Mutating a minibinder against a bacterial pyrophosphokinase

The target is bacterial 2-amino-4-hydroxy-6-hydroxymethyldihydropteridine pyrophosphokinase.

Target sequence: MPGKASTVQFHTAYICVGSNLGAKLENCRQGIAELTRTTVTRLIDQSRIYKTEPVDYMDQDWFVNYVVKIETTLDPLSLLDRIESVEHDAGRVGDEVRFGPRVLDLDIILYDDVVMNHTRLVLPHPRMHKRRFVLKPLCDIDPYINHPVLQQNMQTLLEHLAEEGQGIRVLR

Starting binder: RREKEEEEERLDELYELIKERLIEIGKKKKGKPDPNGYVRVKSFSAEELKYIVEEVLEEIKKKEKQ

The two are predicted to dock like this:
Amino acid sequence: MPGKASTVQFHTAYICVGSNLGAKLENCRQGIAELTRTTVTRLIDQSRIYKTEPVDYMDQDWFVNYVVKIETTLDPLSLLDRIESVEHDAGRVGDEVRFGPRVLDLDIILYDDVVMNHTRLVLPHPRMHKRRFVLKPLCDIDPYINHPVLQQNMQTLLEHLAEEGQGIRVLR
Amino acid sequence: RREKEEEEERLDELYELIKERLIEIGKKKKGKPDPNGYVRVKSFSAEELKYIVEEVLEEIKKKEKQ
Repeated sequence: MPGKASTVQFHTAYICVGSNLGAKLENCRQGIAELTRTTVTRLIDQSRIYKTEPVDYMDQDWFVNYVVKIETTLDPLSLLDRIESVEHDAGRVGDEVRFGPRVLDLDIILYDDVVMNHTRLVLPHPRMHKRRFVLKPLCDIDPYINHPVLQQNMQTLLEHLAEEGQGIRVLR
Repeated sequence: RREKEEEEERLDELYELIKERLIEIGKKKKGKPDPNGYVRVKSFSAEELKYIVEEVLEEIKKKEKQ
């Protein structure tokens, strides 16, 4: 019997992970562990971990941010469903769901070379090319990832960003 | 300044128009359409991508003359 090559299709996705409340790094670690606990989604790589300062709110606390590379058999909307479930569970305190700054943010940045305009999900992430806290961690993983719309790699996009803006530095 | 804001709006429009063209053309390519209506950029040749960009740039120029 021939092997089972290509009977299960894995897709590559990049997820931006963040937290600005509570045990920030542990929240991120637990969220990623839960996202990748199953056989349908695997953690492949991660960036350095960054500390980023909020830009829009004077009193909001700083963020832990990084990017992970995953493989998944889930299509984009199913992956989004899974992500939303992980985020919701992370925000639960006893029987309550917290509002305001989130315990855990997970955003799909890229899914293979897919371009998509769905009401629930836009791919590539519509603002990734303007965000240093997305591009810099992506470059840690692979600076040569091609942006499917802009047709430029992550390193080039990062180099073209203005120096002004949100403070970012390596945390670990 | 108004000039910087106008340039940024133009770049955003360019991005959105290129994305719309990729989706529009990609859905018409032969083969089975993706059930969620998305396209893979690998299905485009370098010449197709160049043409899409040129077409969008001409469309933006035409709007600016009106």

Every structure here is a computed model, and every binding outcome is a prediction rather than a measurement.

Round 1. The binder takes L to D at position 22, N to D at 36, V to Y at 39 and K to R at 42. The original residues contact target V149, D75/L77, V115 and D113, respectively. Predicted affinity falls far below that of the starting design, which remains the current lead. No reliable pose emerges. Putting a charge against hydrophobic V149 is one plausible cause among four changes.

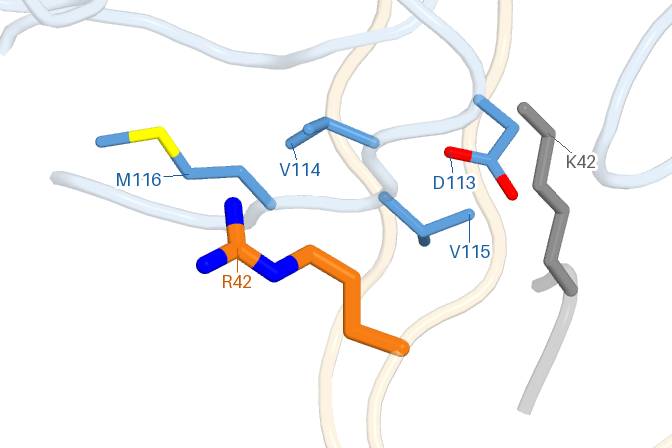
K to R at 42 near target D113 and V114, with the variant overlaid on the earlier pose (old side chain gray, new orange, target residues blue). Each close-up shows one of several predicted models, with close polar atoms joined by dashes; the text follows the consensus of the predictions, so the two can differ.

Round 2. Next come K to Y at position 19 and V to W at 41. K19 lies against target V115, N117 and V149, while V41 hydrogen-bonds to target D113 through its backbone and touches P148. The consequence is a large predicted loss. The model finds no convincing complex, perhaps because one or both rings are too bulky.

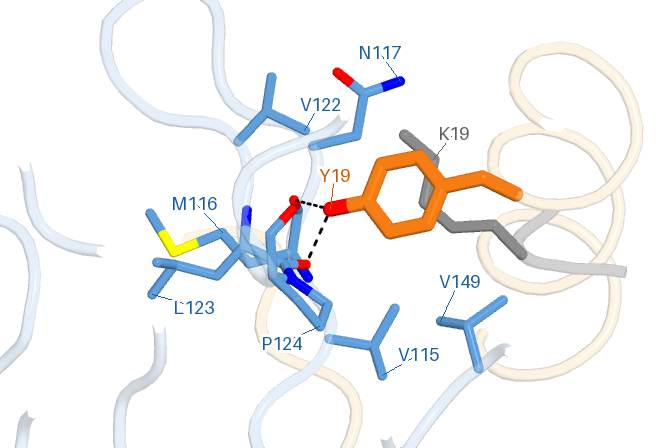
K to Y at 19, near target V115, N117 and V149.

Round 3. A binder loop gets N to A at position 36 and G to N at 37. N36 hydrogen-bonds to target D75 and touches L77, while G37 has no consistent partner. This version is predicted to bind more tightly and becomes the current lead. Both new residues only graze the target around M116, but binder K4, on the first helix, gains backbone hydrogen bonds to target E159 and L161. The binder may be seating differently, since the local contacts don't explain the gain.

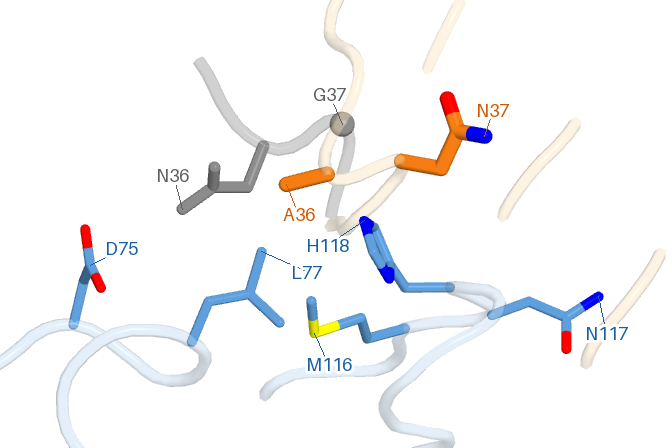
N to A at 36 and G to N at 37, with target D75, L77 and M116 to H118.

Round 4. The mutations are E to M at position 7, K to M at 19, I to L at 23 and K to S at 42. E7 brushes target H160, K19 touches V115 and V149, I23 spans V115 to N117, and K42 contacts D113. Together they help predicted binding, and all carry forward. M7 now rests on target H160, M19 adds V122, L23 keeps V115, and S42 adds a hydrogen bond to D113. Methionine plausibly suits the valine patch better than charged lysine, though no mutation is isolated.

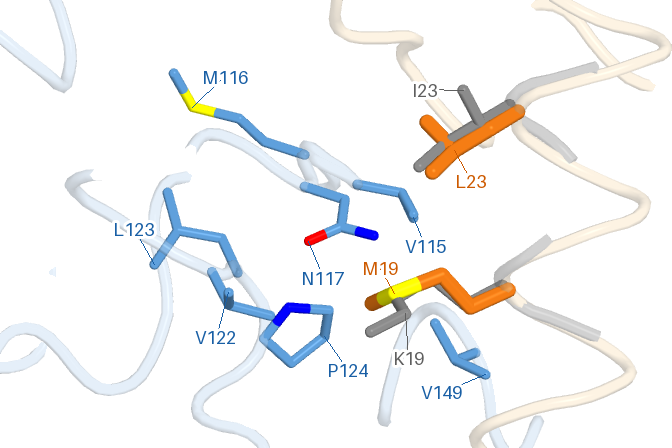
K to M at 19 and I to L at 23, beside target V115, V122 and V149.

Round 5. The first helix gets K to G at position 4 and E to I at 8. K4 contacts target E159 through A162, while E8 touches L161 and hydrogen-bonds to the A162 backbone. Predicted affinity holds about steady, so the current lead stays. G4 loses nearly all contact, while I8 lies against target K130 and L161. Either the lost hydrogen bonds matter little or the new packing offsets them.

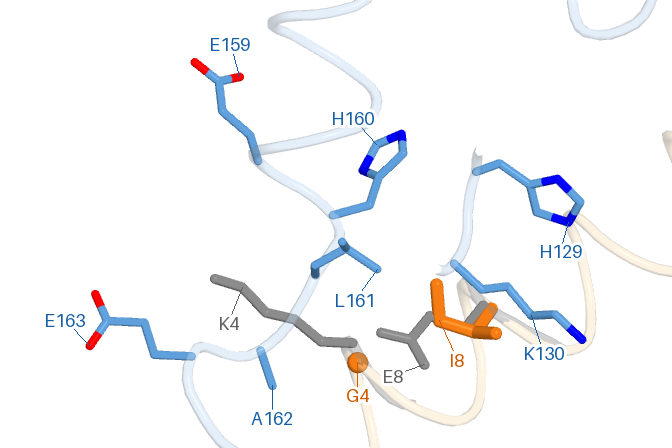
K to G at 4 and E to I at 8, near target K130 and E159 to A162.

Round 6. This round pairs V to L at position 39 with L to N at 49. V39, in the binder's strand, pairs backbones with target V115, and L49, on the second helix, grazes Q151. The modelled result is a large loss. L39 keeps the pairing and adds packing on target V115, while N49 has no steady contact. Leucine's weaker strand preference or a disturbed binder core could be responsible.

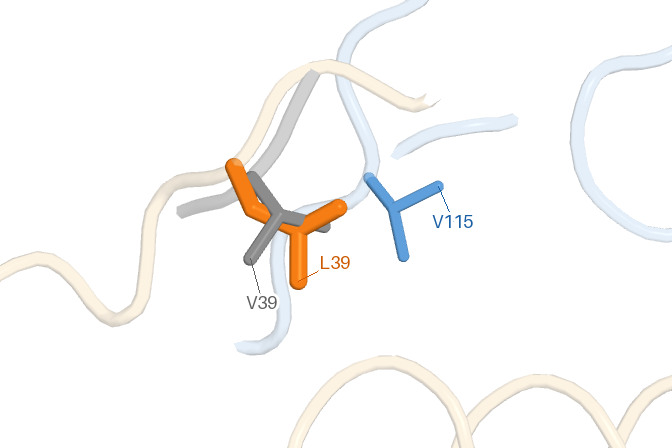
V to L at 39, beside target V115.

Round 7. Two rings change, Y to W at position 15 and Y to F at 38. Y15 hydrogen-bonds to the target's P124 backbone amid P126, H129, H147 and V149, while Y38 covers P76, V114 and M116. The variant is expected to bind more loosely and is dropped. W15 gains target V122 and L150 but loses H147 and the hydrogen bond, and F38 loses P76. The missing Y15 hydroxyl is a reasonable suspect.

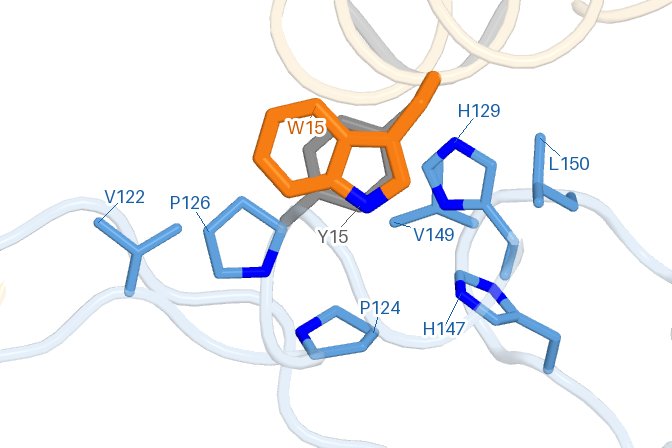
Y to W at 15, among target P124, P126, H129 and V149.

Round 8. The mutations are L to F at position 11 and L to M at 23, where the leucines touch target L150 and V115, respectively. The pair badly hinders predicted binding. Both contacts survive and F11 adds target H129, but binder K4 loses L161 and A162. The helix may have shifted, though these contacts don't explain so large a drop.

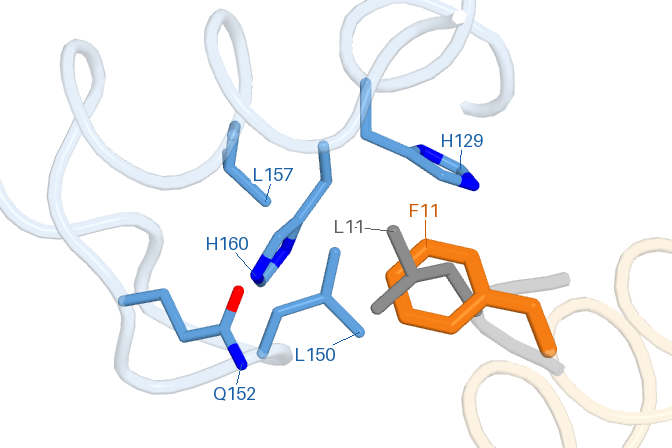
L to F at 11, near target H129 and L150.

Round 9. Here it is I to E at position 18 and L to H at 49. I18 sits on target V149, and L49 skims Q151. Computed affinity drops sharply. The new residues keep those partners, but binder M19 loses target V122 and V149, and binder R40 loses a salt bridge to D113. Partly burying a carboxylate against valine is probably costly, although H49 may contribute.

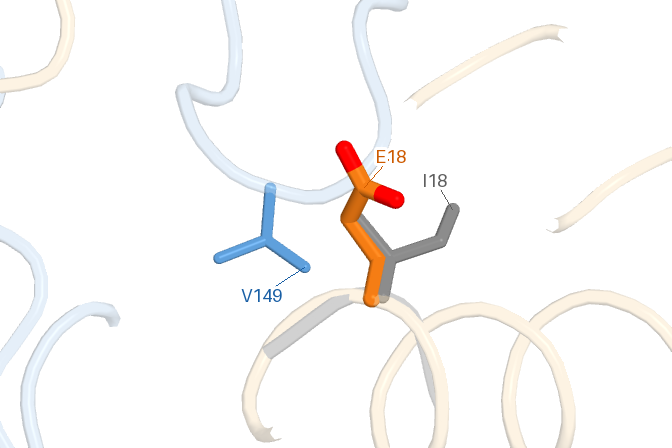
I to E at 18, beside target V149.

Round 10. E to I at position 8 returns, now with Y to A at 38. E8 contacts target L161 and A162, and Y38 covers P76, V114 and M116. The prediction is a gain, making this the current lead. I8 again meets target K130 and L161, while A38 keeps only M116. Binder N37 now pairs backbones with target N117, which binder L23 also touches. Removing the ring may let the strand settle closer, though I8 could share the credit.

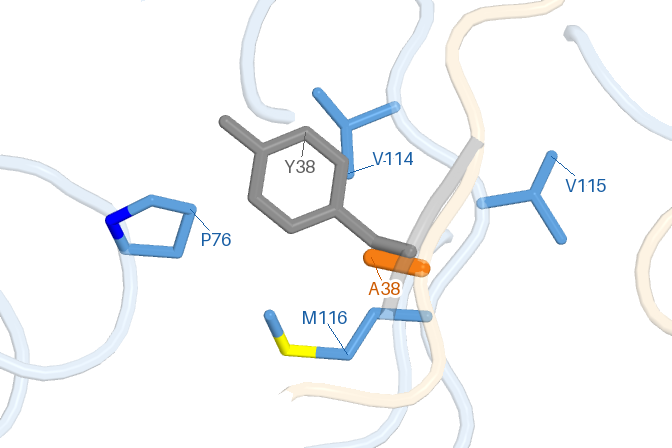
Y to A at 38, with target P76, V114 and M116.

Round 11. The binder gets K to Q at position 4 and L to N at 11. K4 hydrogen-bonds to the backbone of target E159 and L161, and L11 nestles against L150 and H160. Modelled binding is far looser. Neither replacement holds a steady contact, and binder I8 loses target L161. Since removing K4 was tolerated in round 5, the likelier cause is a polar group replacing hydrophobic L11.

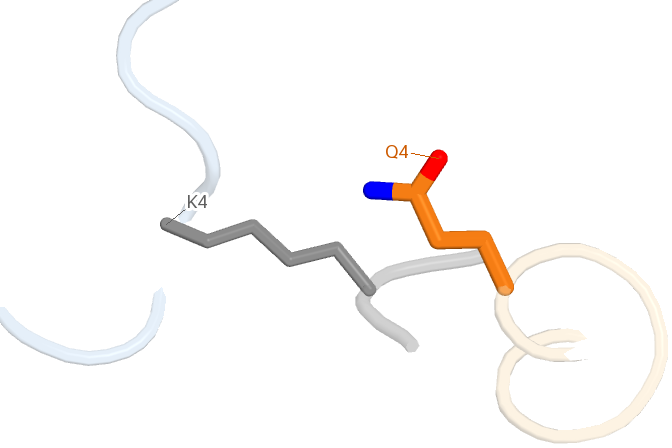
K to Q at 4, with the old binder overlaid on the new pose and no target residue near enough to draw.

Round 12. The strand takes V to F at position 39 and R to K at 40. V39 pairs with target V115, while R40 forms salt bridges to D112 and D113, hydrogen-bonds to H11 and touches V114. These mutations hinder predicted binding. F39 adds packing on target V115, K40 keeps just the D112 bridge, and binder N37 loses its hydrogen bonds to target N117. The larger ring may disturb the strand pairing.

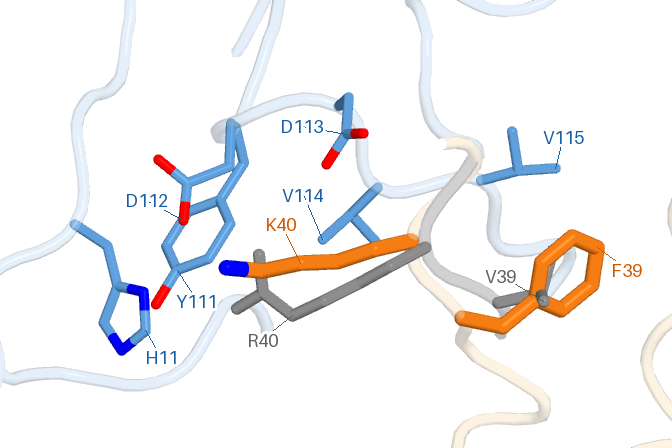
V to F at 39 and R to K at 40, along target D112 to V115.

Round 13. Near the binder's N-terminus come R to S at position 2 and K to G at 4. R2 has no regular partner, while K4 reaches target E159 to A162. Predicted affinity is essentially retained, and the current lead stands. S2 stays free and G4 only brushes target H160, suggesting that K4's hydrogen bonds add little, as is common for exposed ones.

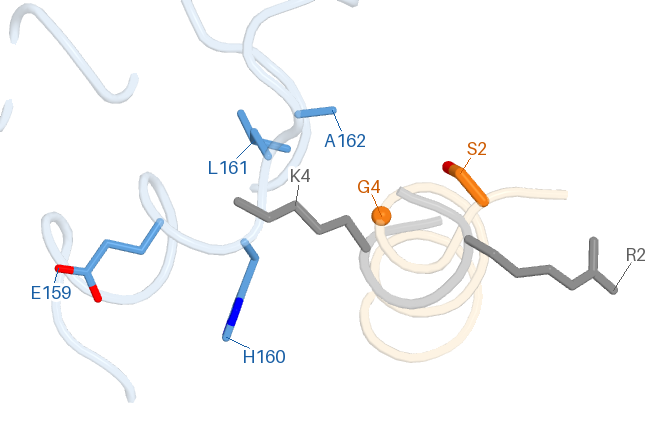
R to S at 2 and K to G at 4, near target E159 to A162.

Round 14. The pair is R to S at position 40 and L to I at 49. R40 bridges target D112 and D113, and L49 grazes Q151. The model shows no real difference in binding, so neither is kept. S40 hydrogen-bonds to target D113, and I49 leans on Q151. The salt bridges look dispensable, which points toward F39 in round 12.

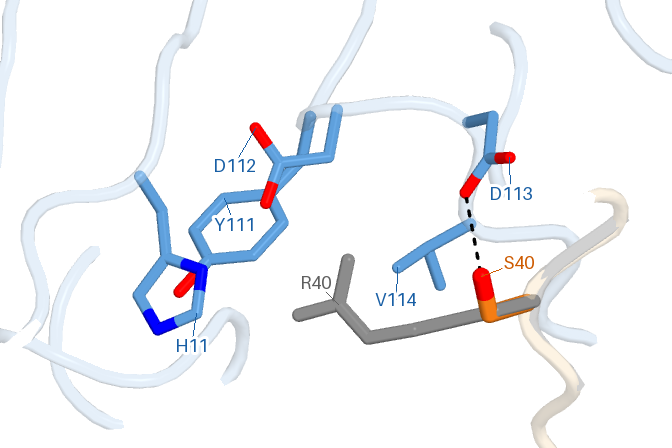
R to S at 40, near target H11, D112 and D113.

Round 15. L to F at position 11 now comes with L to I at 49. L11 touches target L150 and H160, and L49 skims Q151. This variant is predicted to bind much like the current lead, which stays. F11 contacts target H129, L157 and H160, and I49 again meets Q151. A ring apparently fits here, so round 8's loss may reflect M23 or the earlier background.

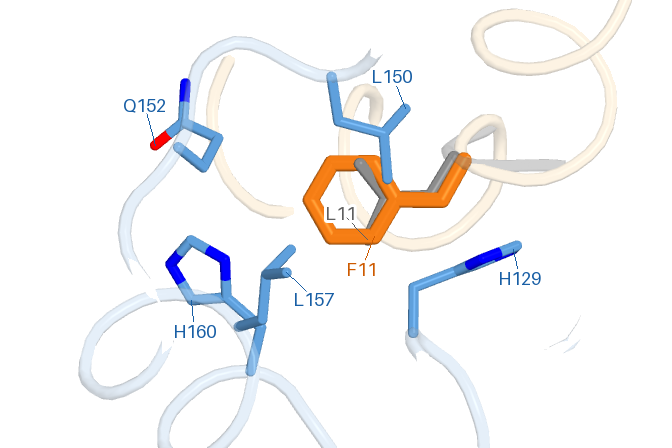
L to F at 11, among target H129, L157 and H160.

Round 16. The mutations are I to V at position 8, L to M at 14, L to G at 22 and P to T at 35. I8 touches target K130 and L161, L22 touches V149, and L14 and P35 only graze V149/L150 and H118, respectively. The set severely hinders predicted binding and yields no trustworthy pose. Glycine at 22 could both remove packing and weaken the helix, but it isn't isolated.

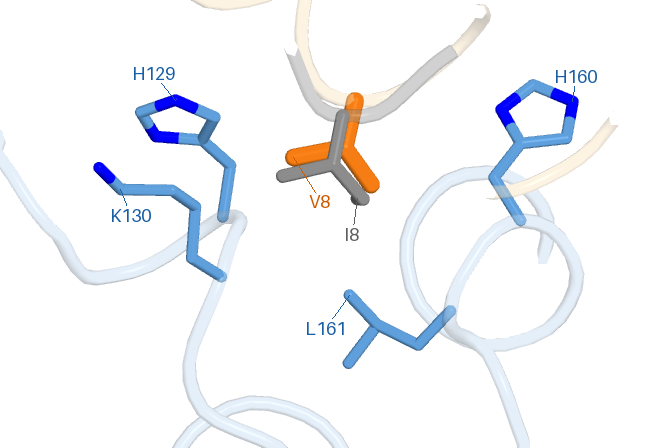
I to V at 8, near target K130 and L161.

Round 17. The binder takes L to S at position 11, V to M at 39, V to G at 41 and S to N at 42. These sites contact target L150/H160, V115, D113/P148 and D113, respectively. Predicted affinity falls steeply, and the complex cannot be placed reliably. Stripping hydrophobic side chains from helix and loop together may undo both footholds.

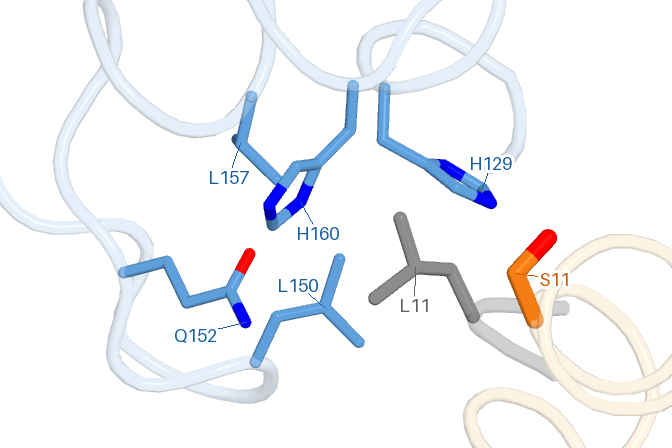
L to S at 11, near target L150 and H160.

Round 18. K to G at position 4 joins R to S at 40. K4 hydrogen-bonds to target E159 and L161, and R40 bridges D112 and D113. The computed effect on binding is negligible, leaving the current lead in place. G4 has no steady contact, and S40 hydrogen-bonds to target D113. Even together, these basic side chains seem expendable.

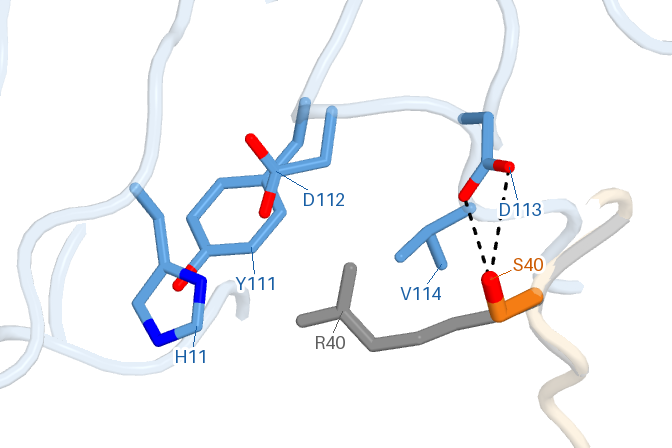
R to S at 40, beside target D112 and D113.

The best design overall comes from round 10 and carries the mutations of rounds 3, 4 and 10. It has a confidently modelled interface and is predicted to bind far better than the start.

Final binder: RREKEEMIERLDELYELIMERLLEIGKKKKGKPDPANAVRVSSFSAEELKYIVEEVLEEIKKKEKQ

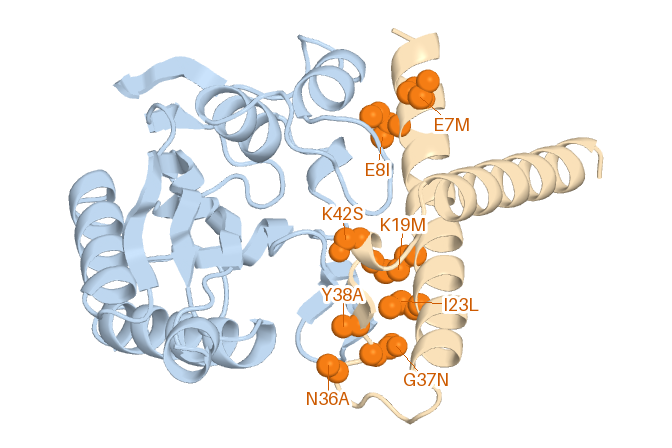
The final complex, with the target pale blue, the binder pale orange and side chains that differ from the start as orange spheres.

The predictions favor a binder that pairs a strand with target D113 to N117 and lays a hydrophobic helix face across target V115, V122, V149, L150 and H160. On that helix, they favor leucine or phenylalanine at binder position 11, tyrosine at 15 to reach the target's P124 backbone, and aliphatic side chains at 18, 19, 22 and 23. Along the strand and its loops, they favor compact residues: N37, A38, V39, V41 and S42. Binder K4 and R40 look replaceable despite their hydrogen bonds and salt bridges.

The changes to avoid appear to be small polar residues at 11, acids at 18 or 22, glycine at 22 or 41, anything larger than valine at 39 or 41, and polar residues at 49. Each was tested only alongside other mutations, so these remain inferences.